Substitutions in a minibinder against a DUF4280 domain-containing protein from Francisellaceae

Target sequence: MSNFVVNNALLKCSFGTTPTPLTILPKGSLVKGQSQLAATINDHIPMVNIKPFGMCNSPSNPAGMGKPIVPTPCPCVPIIPSPWTPPATKTKVNGQPALLKNAICMCVWGGQISINTPGQMIITAK

Starting binder: DEEFEKEIEEFLKEFVKQYKYFKKKGLSNLKALRKAKRIAKKNYKKKKFSKEAKKILKEYFKFLQ

Here is the predicted structure of the unmutated complex.
């Protein structure tokens, strides 16, 4: 059992300097939790669902390459090729597994993206 | 609406595949990125993308300068 994740959930990246809100776009049926759009594991598209985490401290981030001191904070440029994991096993939103608070996804620059607050605290699922 | 998200996801997956290929070949992070970016831009010009996908991919290329 984990908290159901909705629009405006607060995300953090292990190399990011600033948390950023999760953005869920309306799709199909408007499935909501506590008046916010429900998230799925497929809501991981950079610049759409997951916006930059401010600056990035990852030594693998190419925006900081060529600077004399590494790691140097550089602009966050998220690339997230895989969905959030693990998926909800029993709950789907518009045919896709629901996103739960315990899920993570990975940025190619080595950052682990996690859910700091799920955007609602009442509804749990599995 | 869903179509453009899939277009972006597929494009970025191919970009990551190319980046990883060049890293496996021994290129530095920066050189691998630049080669993968050049291939991605060539493929971008060849493919038909929705208006929404083009807008987002153009912004993404600006960040990858």
């Amino acid at each position: 059992m984990s908290n159901f994740v909705v629009n405006n959930a607060l995300l953090k990246c292990s190399f990011g300097t600033t948390p950023t809100p999760l953005t869920i776009l309306p799709k199909g049926s408007l499935v909501k939790g506590q008046s916010q759009l429900a998230a799925t594991i497929n809501d991981h598209i950079p610049m759409v669902n997951i916006k930059p985490f401010g600056m990035c401290n990852s030594p693998s981030n190419p925006a900081g390459m060529g600077k004399p001191i590494v790691p140097t904070p550089c602009p966050c440029v998220p690339i997230i090729p895989s969905p959030w994991t693990p998926p909800a096993t029993k709950t789907k939103v518009n045919g896709q597994p629901a996103l739960l608070k315990n899920a993570i996804c990975m940025c190619v620059w080595g950052g682990q993206i996690s859910i700091n607050t799920p955007g609602q605290m009442i509804i749990t699922a599995k | 609406d869903e179509e453009f998200e899939k277009e972006i996801e597929e494009f970025l997956k191919e970009f990551v595949k190319q980046y990883k290929y060049f890293k496996k070949k021994g290129l530095s992070n920066l050189k691998a990125l630049r080669k993968a970016k050049r291939i991605a831009k060539k493929n971008y010009k060849k493919k038909k993308f929705s208006k929404e996908a083009k807008k987002i991919l153009k912004e993404y290329f600006k960040f990858l300068q």

All structures and effects on binding described here were computed, not measured.

1. The first variant was E5A/Y60F, in binder helices 1 and 3. The starting design had no reliable placement on the target, so neither old residue had assignable contacts. Predicted binding was about unchanged. The variant could not be placed reliably either, and the starting design remained the parent sequence, the best so far.

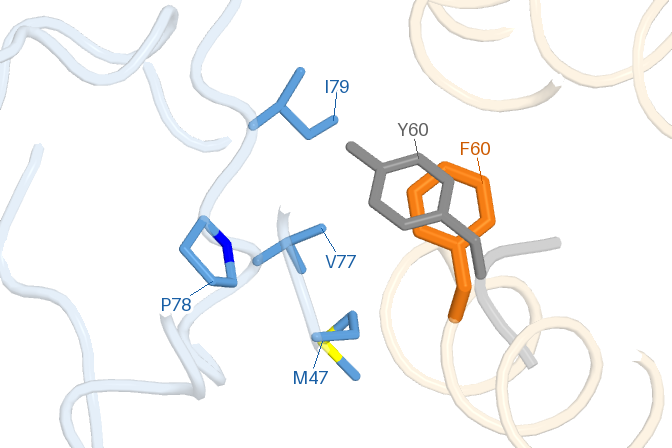
Y60F near target M47, V77, P78 and I79, with the old side chain gray, the new one orange and target residues blue. The close-ups each come from a single predicted structure, whose polar contacts are dashed; the text counts only contacts that most of the models share.

2. L12V/K20R changed two helix 1 residues, again without known partners. The pair was predicted to stabilize the complex and became the parent sequence. The binder now had a defined position, with V12 against target P81 and R20 making no consistent contact. The smaller valine may have let the helix settle, but neither substitution was tested alone.

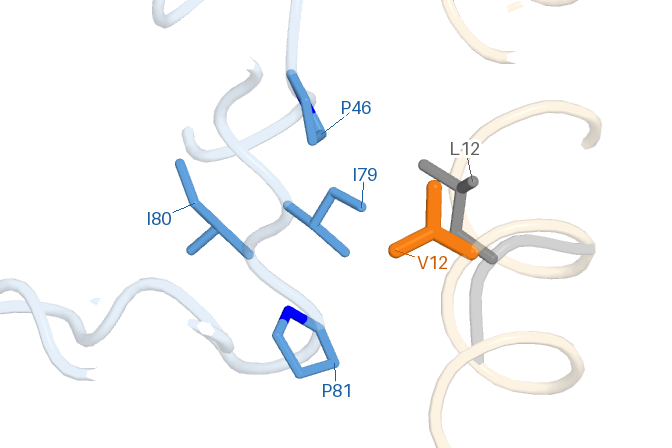
L12V beside target P46, I79, I80 and P81.

3. F63L replaced a helix 3 ring that rested on target P75 and V77. Expected affinity hardly moved, and the substitution was not kept. L63 touched target M47 and V77, while binder V12 shifted from target P81 to P46. One set of nonpolar contacts seems to have been traded for an equivalent one.

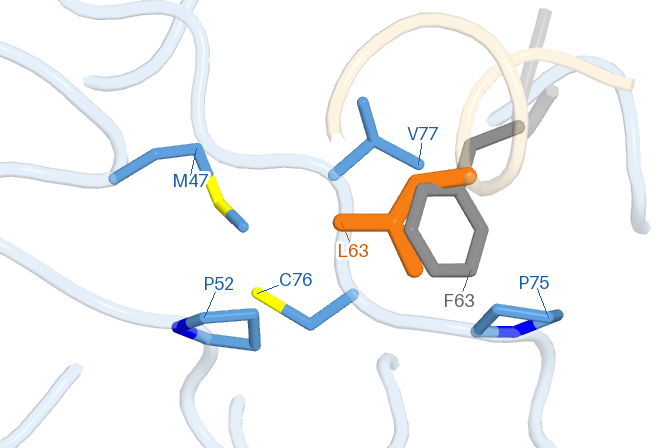
F63L with target M47, P75 and V77.

4. Next came V12I/Y60F. Binder V12 touched target P81, while Y60 lay against target P46, M47, V77 and I79 and hydrogen-bonded to the P78 backbone. By the model, this variant was about as likely to bind as the parent sequence, which stayed. I12 met target P46 and F60 retained only I79, suggesting that the tyrosine's many contacts were worth little overall.

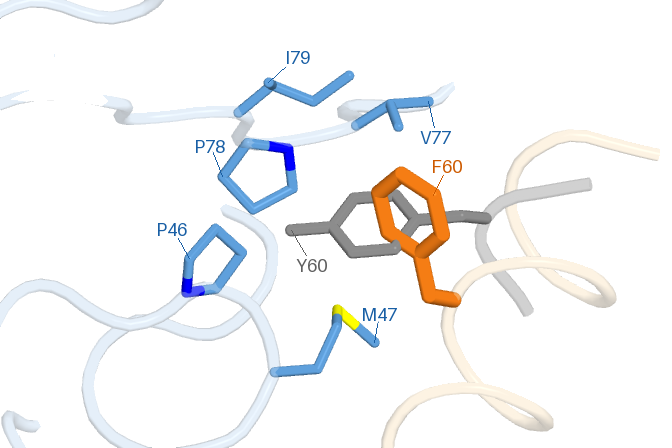
Y60F among target P46, M47, V77, P78 and I79.

5. I8D/I56H altered two binder isoleucines, I8 in helix 1 against target I45 and I56 in helix 3 against target M47. It was predicted to destabilize the complex severely and was dropped. The binder lost its defined position altogether. Burying charged or polar groups against this greasy patch was probably costly, though the blame cannot be divided.

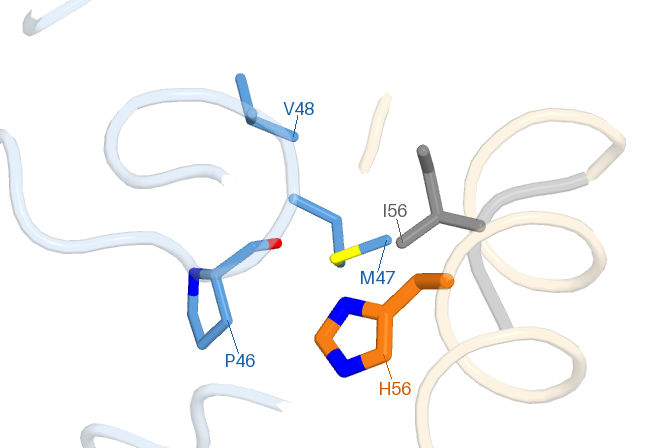
I56H near target P46, M47 and V48, with the variant overlaid on the earlier design's pose.

6. Y60I, alone, removed the tyrosine that spanned target P46, M47, V77 and I79 and bonded to the P78 backbone. It was expected to enhance affinity greatly and was carried forward. I60 only grazed target P46, M47 and I79, but binder L64 reached target W109. The ring may have been propping helix 3 away from a better fit.

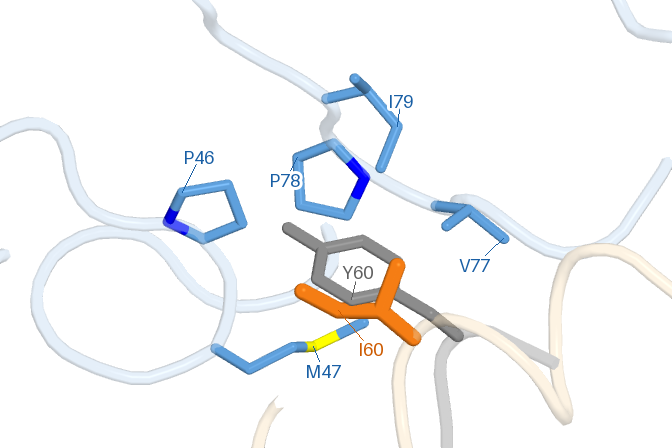
Y60I with target P46, M47, V77, P78 and I79.

7. In Y19V/N29R, the helix 1 tyrosine had contacted target V108 and W109, and the helix 2 asparagine target M65. The model made this variant less likely to bind, so it was discarded. R29 added target S60, but V19 had no lasting contact. Losing the aromatic surface is a plausible cause, although the arginine may have contributed.

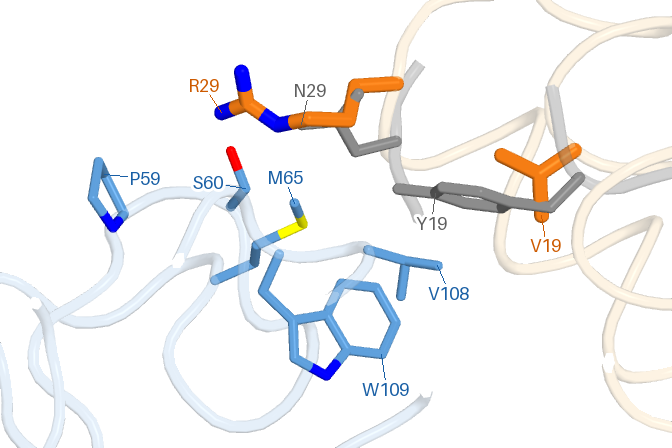
Y19V/N29R with target S60, M65, V108 and W109.

8. E9R reversed the charge of a helix 1 residue that hydrogen-bonded to target H44 and touched H44 and I45. The substitution was predicted to stabilize the complex and joined the parent sequence. R9 still lay along both residues and also reached target N42, bonding to its backbone. Arginine's length and ability to donate hydrogen bonds probably suited this polar edge.

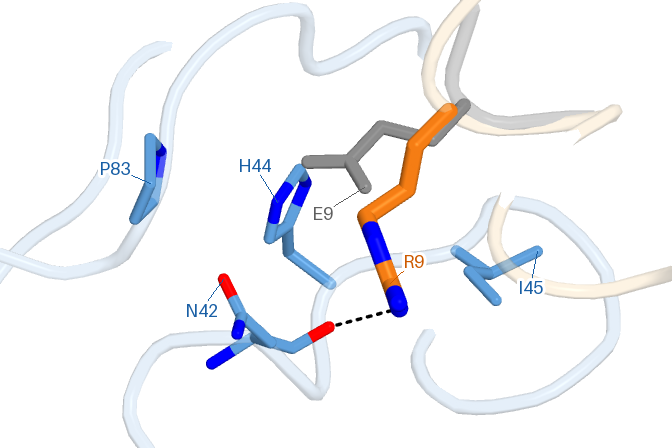
E9R beside target N42, H44 and I45.

9. I60F put a ring back where the binder's isoleucine now sat against target P46 and M47. Expected affinity fell sharply, and I60 was retained. F60 touched only target I79, and binder L64 lost target V77. Together with variant 6, this suggested that aromatic bulk fitted poorly here, with or without a hydroxyl.

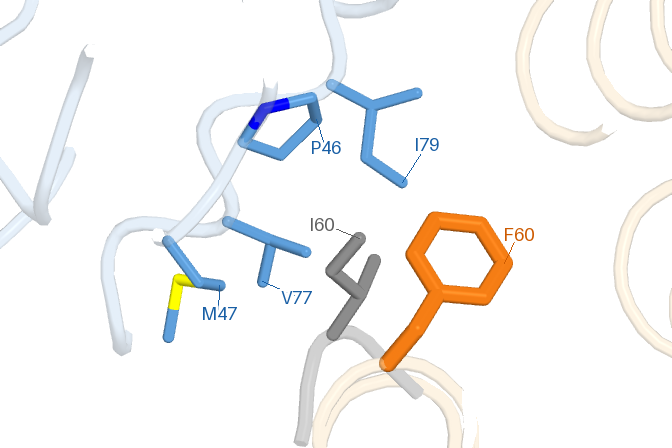
I60F among target P46, M47, V77 and I79.

10. E5Y replaced a helix 1 glutamate that formed a salt bridge with target K27 and touched I45. This variant was far less likely to bind, by the model, and was rejected. Y5 spread over target L25, K27, I45, V48 and N49, with a hydrogen bond to N49. The broader contact apparently could not make up for the lost charge pair.

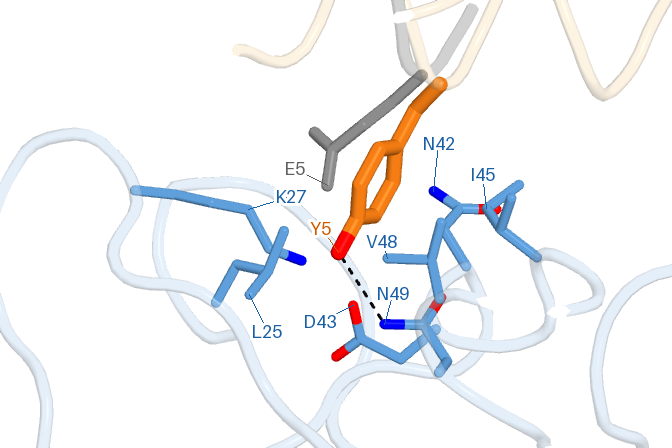
E5Y with target L25, K27, I45, V48 and N49.

11. F15I shortened a helix 1 side chain that leaned on target I79. It was predicted to destabilize the complex and was not adopted. I15 no longer held any contact with the target, and binder R9 lost its bond to the target N42 backbone. Isoleucine probably lacked the reach needed here, despite having suited position 60.

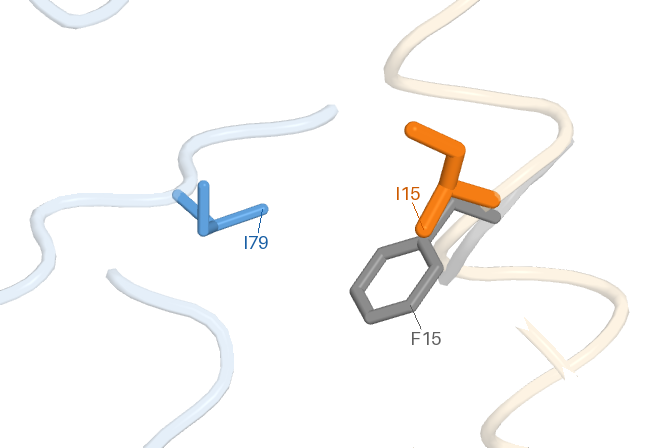
F15I near target I79.

12. E2T/F63L combined a change at the binder's N-terminus, where E2 had no regular partner, with one at F63, which touched target P75. The pair was expected to enhance affinity and became the parent sequence. T2 stayed free and L63 met target M47 and V77. Binder D1 gained a salt bridge to target K27 and binder I8 reached target P46, although binder R9 moved close to the like-charged K27. F63L had been neutral in an earlier background, so the gain could reflect T2, the changed surroundings or both.

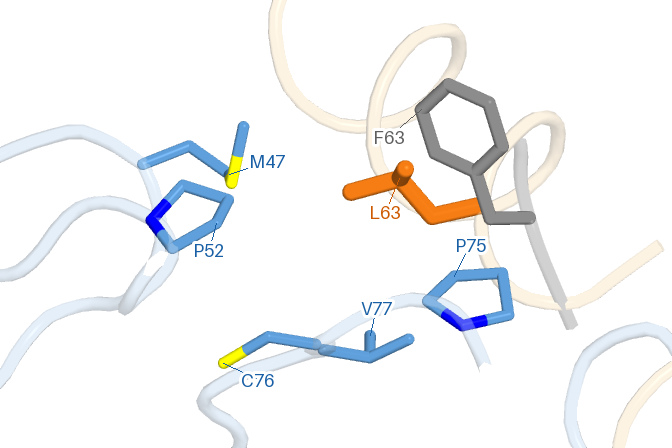
F63L alongside target M47, P75 and V77.

13. E59W/Q65Y introduced aromatics at two lightly engaged binder positions: E59 in helix 3 brushed target M47, and the terminal Q65 brushed target G64 and K67. A large destabilization was predicted, and the parent sequence stood. W59 pressed on target M47 while Y65 remained marginal, and binder I8, F15 and I56 lost target P46, W109 and M47, respectively. The added bulk may have displaced better contacts.

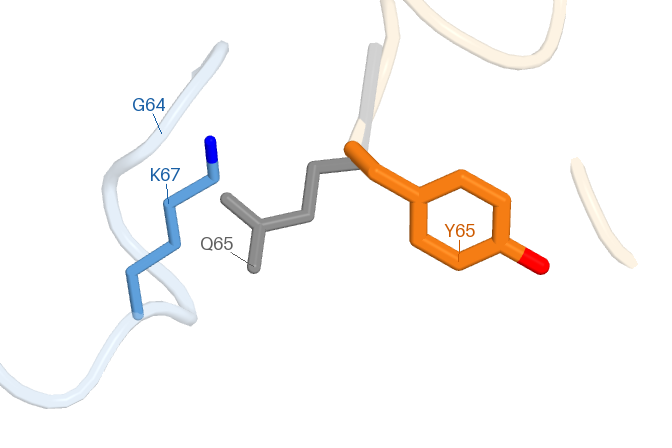
Q65Y near target G64 and K67.

14. F4M/N29P changed binder F4, which skimmed target L25 and V48, and N29, which touched target P62. The modelled complex was about as stable as before, and neither substitution was kept. M4 settled on target V48 and P29 on target M65, which binder L30 lost. These outer contacts seemed to rearrange at little cost.

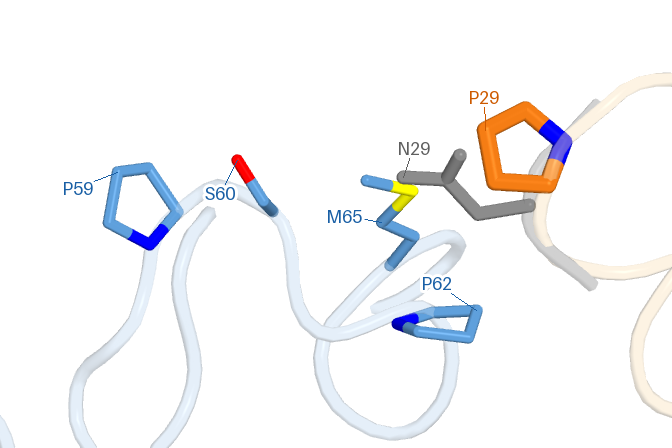
N29P with target P59, S60, P62 and M65.

15. F4M/L33M paired the same change near target L25 and V48 with one at binder L33, a helix 2 residue against target P62. Expected affinity stayed level, leaving the parent sequence in place. M4 again met target V48, and M33 covered target P62, A63 and W109. The contacts do not explain why this wider coverage brought no gain.

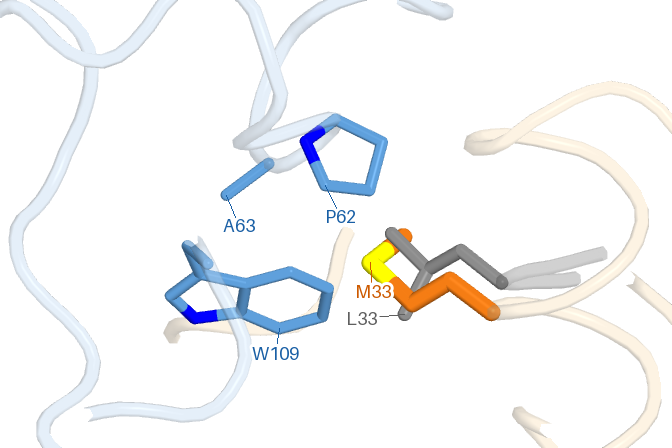
L33M beside target P62, A63 and W109.

16. D1Y/L33A replaced the binder aspartate paired with target K27 and the leucine on target P62. It was expected to reduce affinity and was set aside. Y1 hydrogen-bonded to target N42 and H44, but the salt bridge disappeared, as did binder R9's bond to the N42 backbone. A33 only just reached target P62 and W109. Either the polar losses or the thinner packing could account for the result.

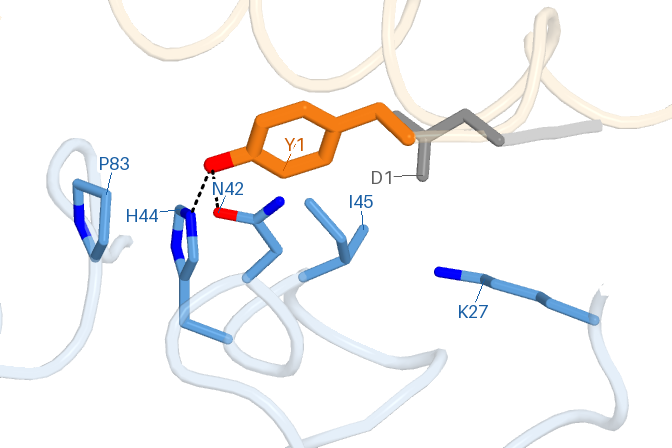
D1Y with target K27, N42, H44 and I45.

17. L33M was then tried alone at the contact with target P62. By the model, binding was neither more nor less likely, so leucine stayed. M33 again extended to target A63 and W109, and binder N29 bonded to the target S60 backbone. Either sizeable nonpolar side chain appeared adequate.

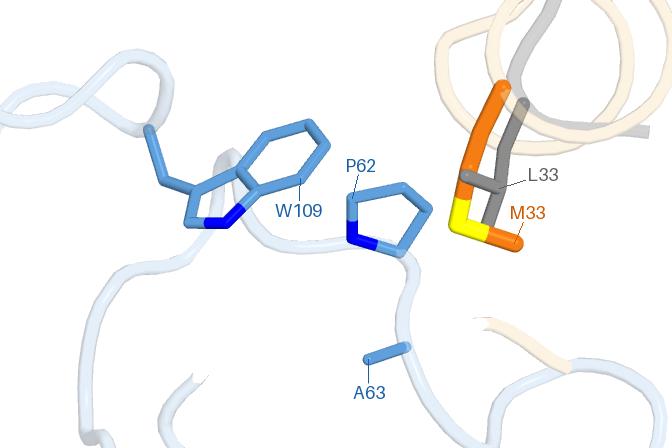
L33M with target P62, A63 and W109.

18. V16K placed a charge in helix 1 where valine touched target P81 and V108. It was predicted to destabilize the complex strongly and was discarded. K16 kept P81 but lost V108. A long, charged side chain probably paid a desolvation penalty on this nonpolar surface, with no acidic partner to compensate.

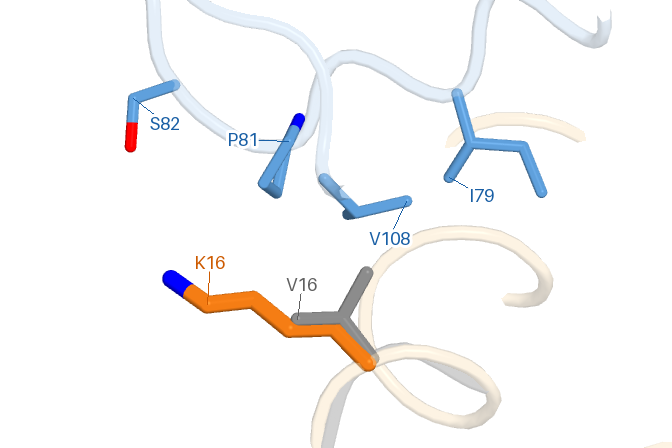
V16K among target I79, P81, S82 and V108.

19. A40M/K41E changed two helix 2 residues that had no persistent contact with the target. Predicted affinity was essentially the same, and the parent sequence was kept. Neither new residue engaged the target, which probably explains the indifference.

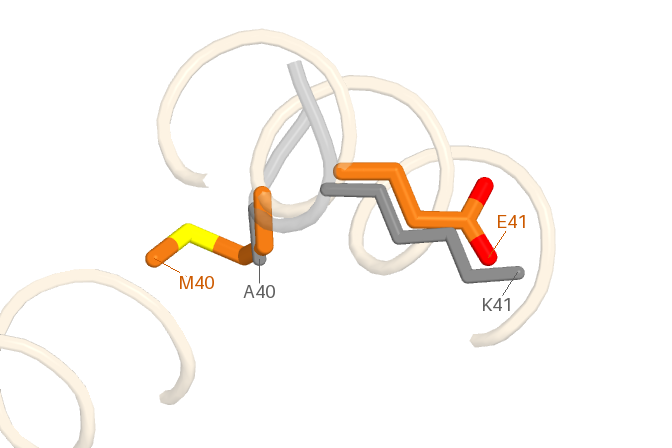
A40M/K41E, with no target residue close enough to be drawn.

The best design was variant 12, carrying E2T/E9R/L12V/K20R/Y60I/F63L. It had a confidently modelled interface and was predicted to be far more likely to bind than the starting design.

Final binder: DTEFEKEIREFVKEFVKQYRYFKKKGLSNLKALRKAKRIAKKNYKKKKFSKEAKKILKEIFKLLQ

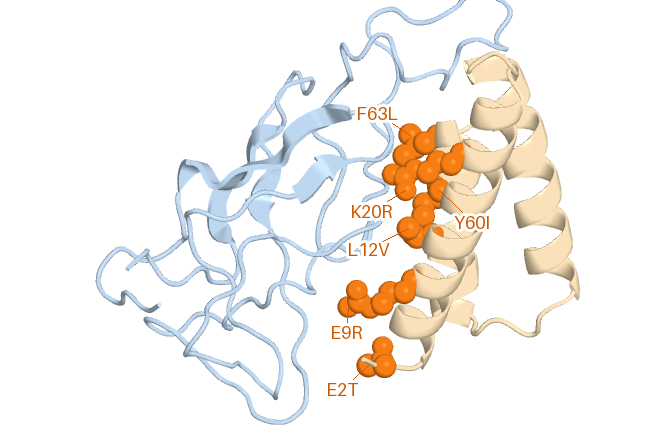
The final complex, with the target pale blue, the binder pale orange and side chains that differ from the start as orange spheres.

The predictions favored a nonpolar binder face fitted to the target's loops. Binder I8, V12, I56, I60, L63 and L64 covered target I45, P46, M47, V48, V77 and I79, while binder V16 met target P81 and V108. Aliphatic side chains suited these positions, most clearly isoleucine at 60. Aromatics were favored at binder 15 and probably 19, reaching target I79 and W109. Binder 33 accepted leucine or methionine against target P62.

At the polar edge, the model favored an acid at binder 5, and possibly 1, to pair with target K27, and arginine at 9 for the target N42 backbone. It disfavored a ring at 60, lysine at 16, polar residues at 8 and 56 together, and aromatics at 59 and 65 together. Extra contacts alone were a poor guide, especially when they came at the expense of a salt bridge or existing packing.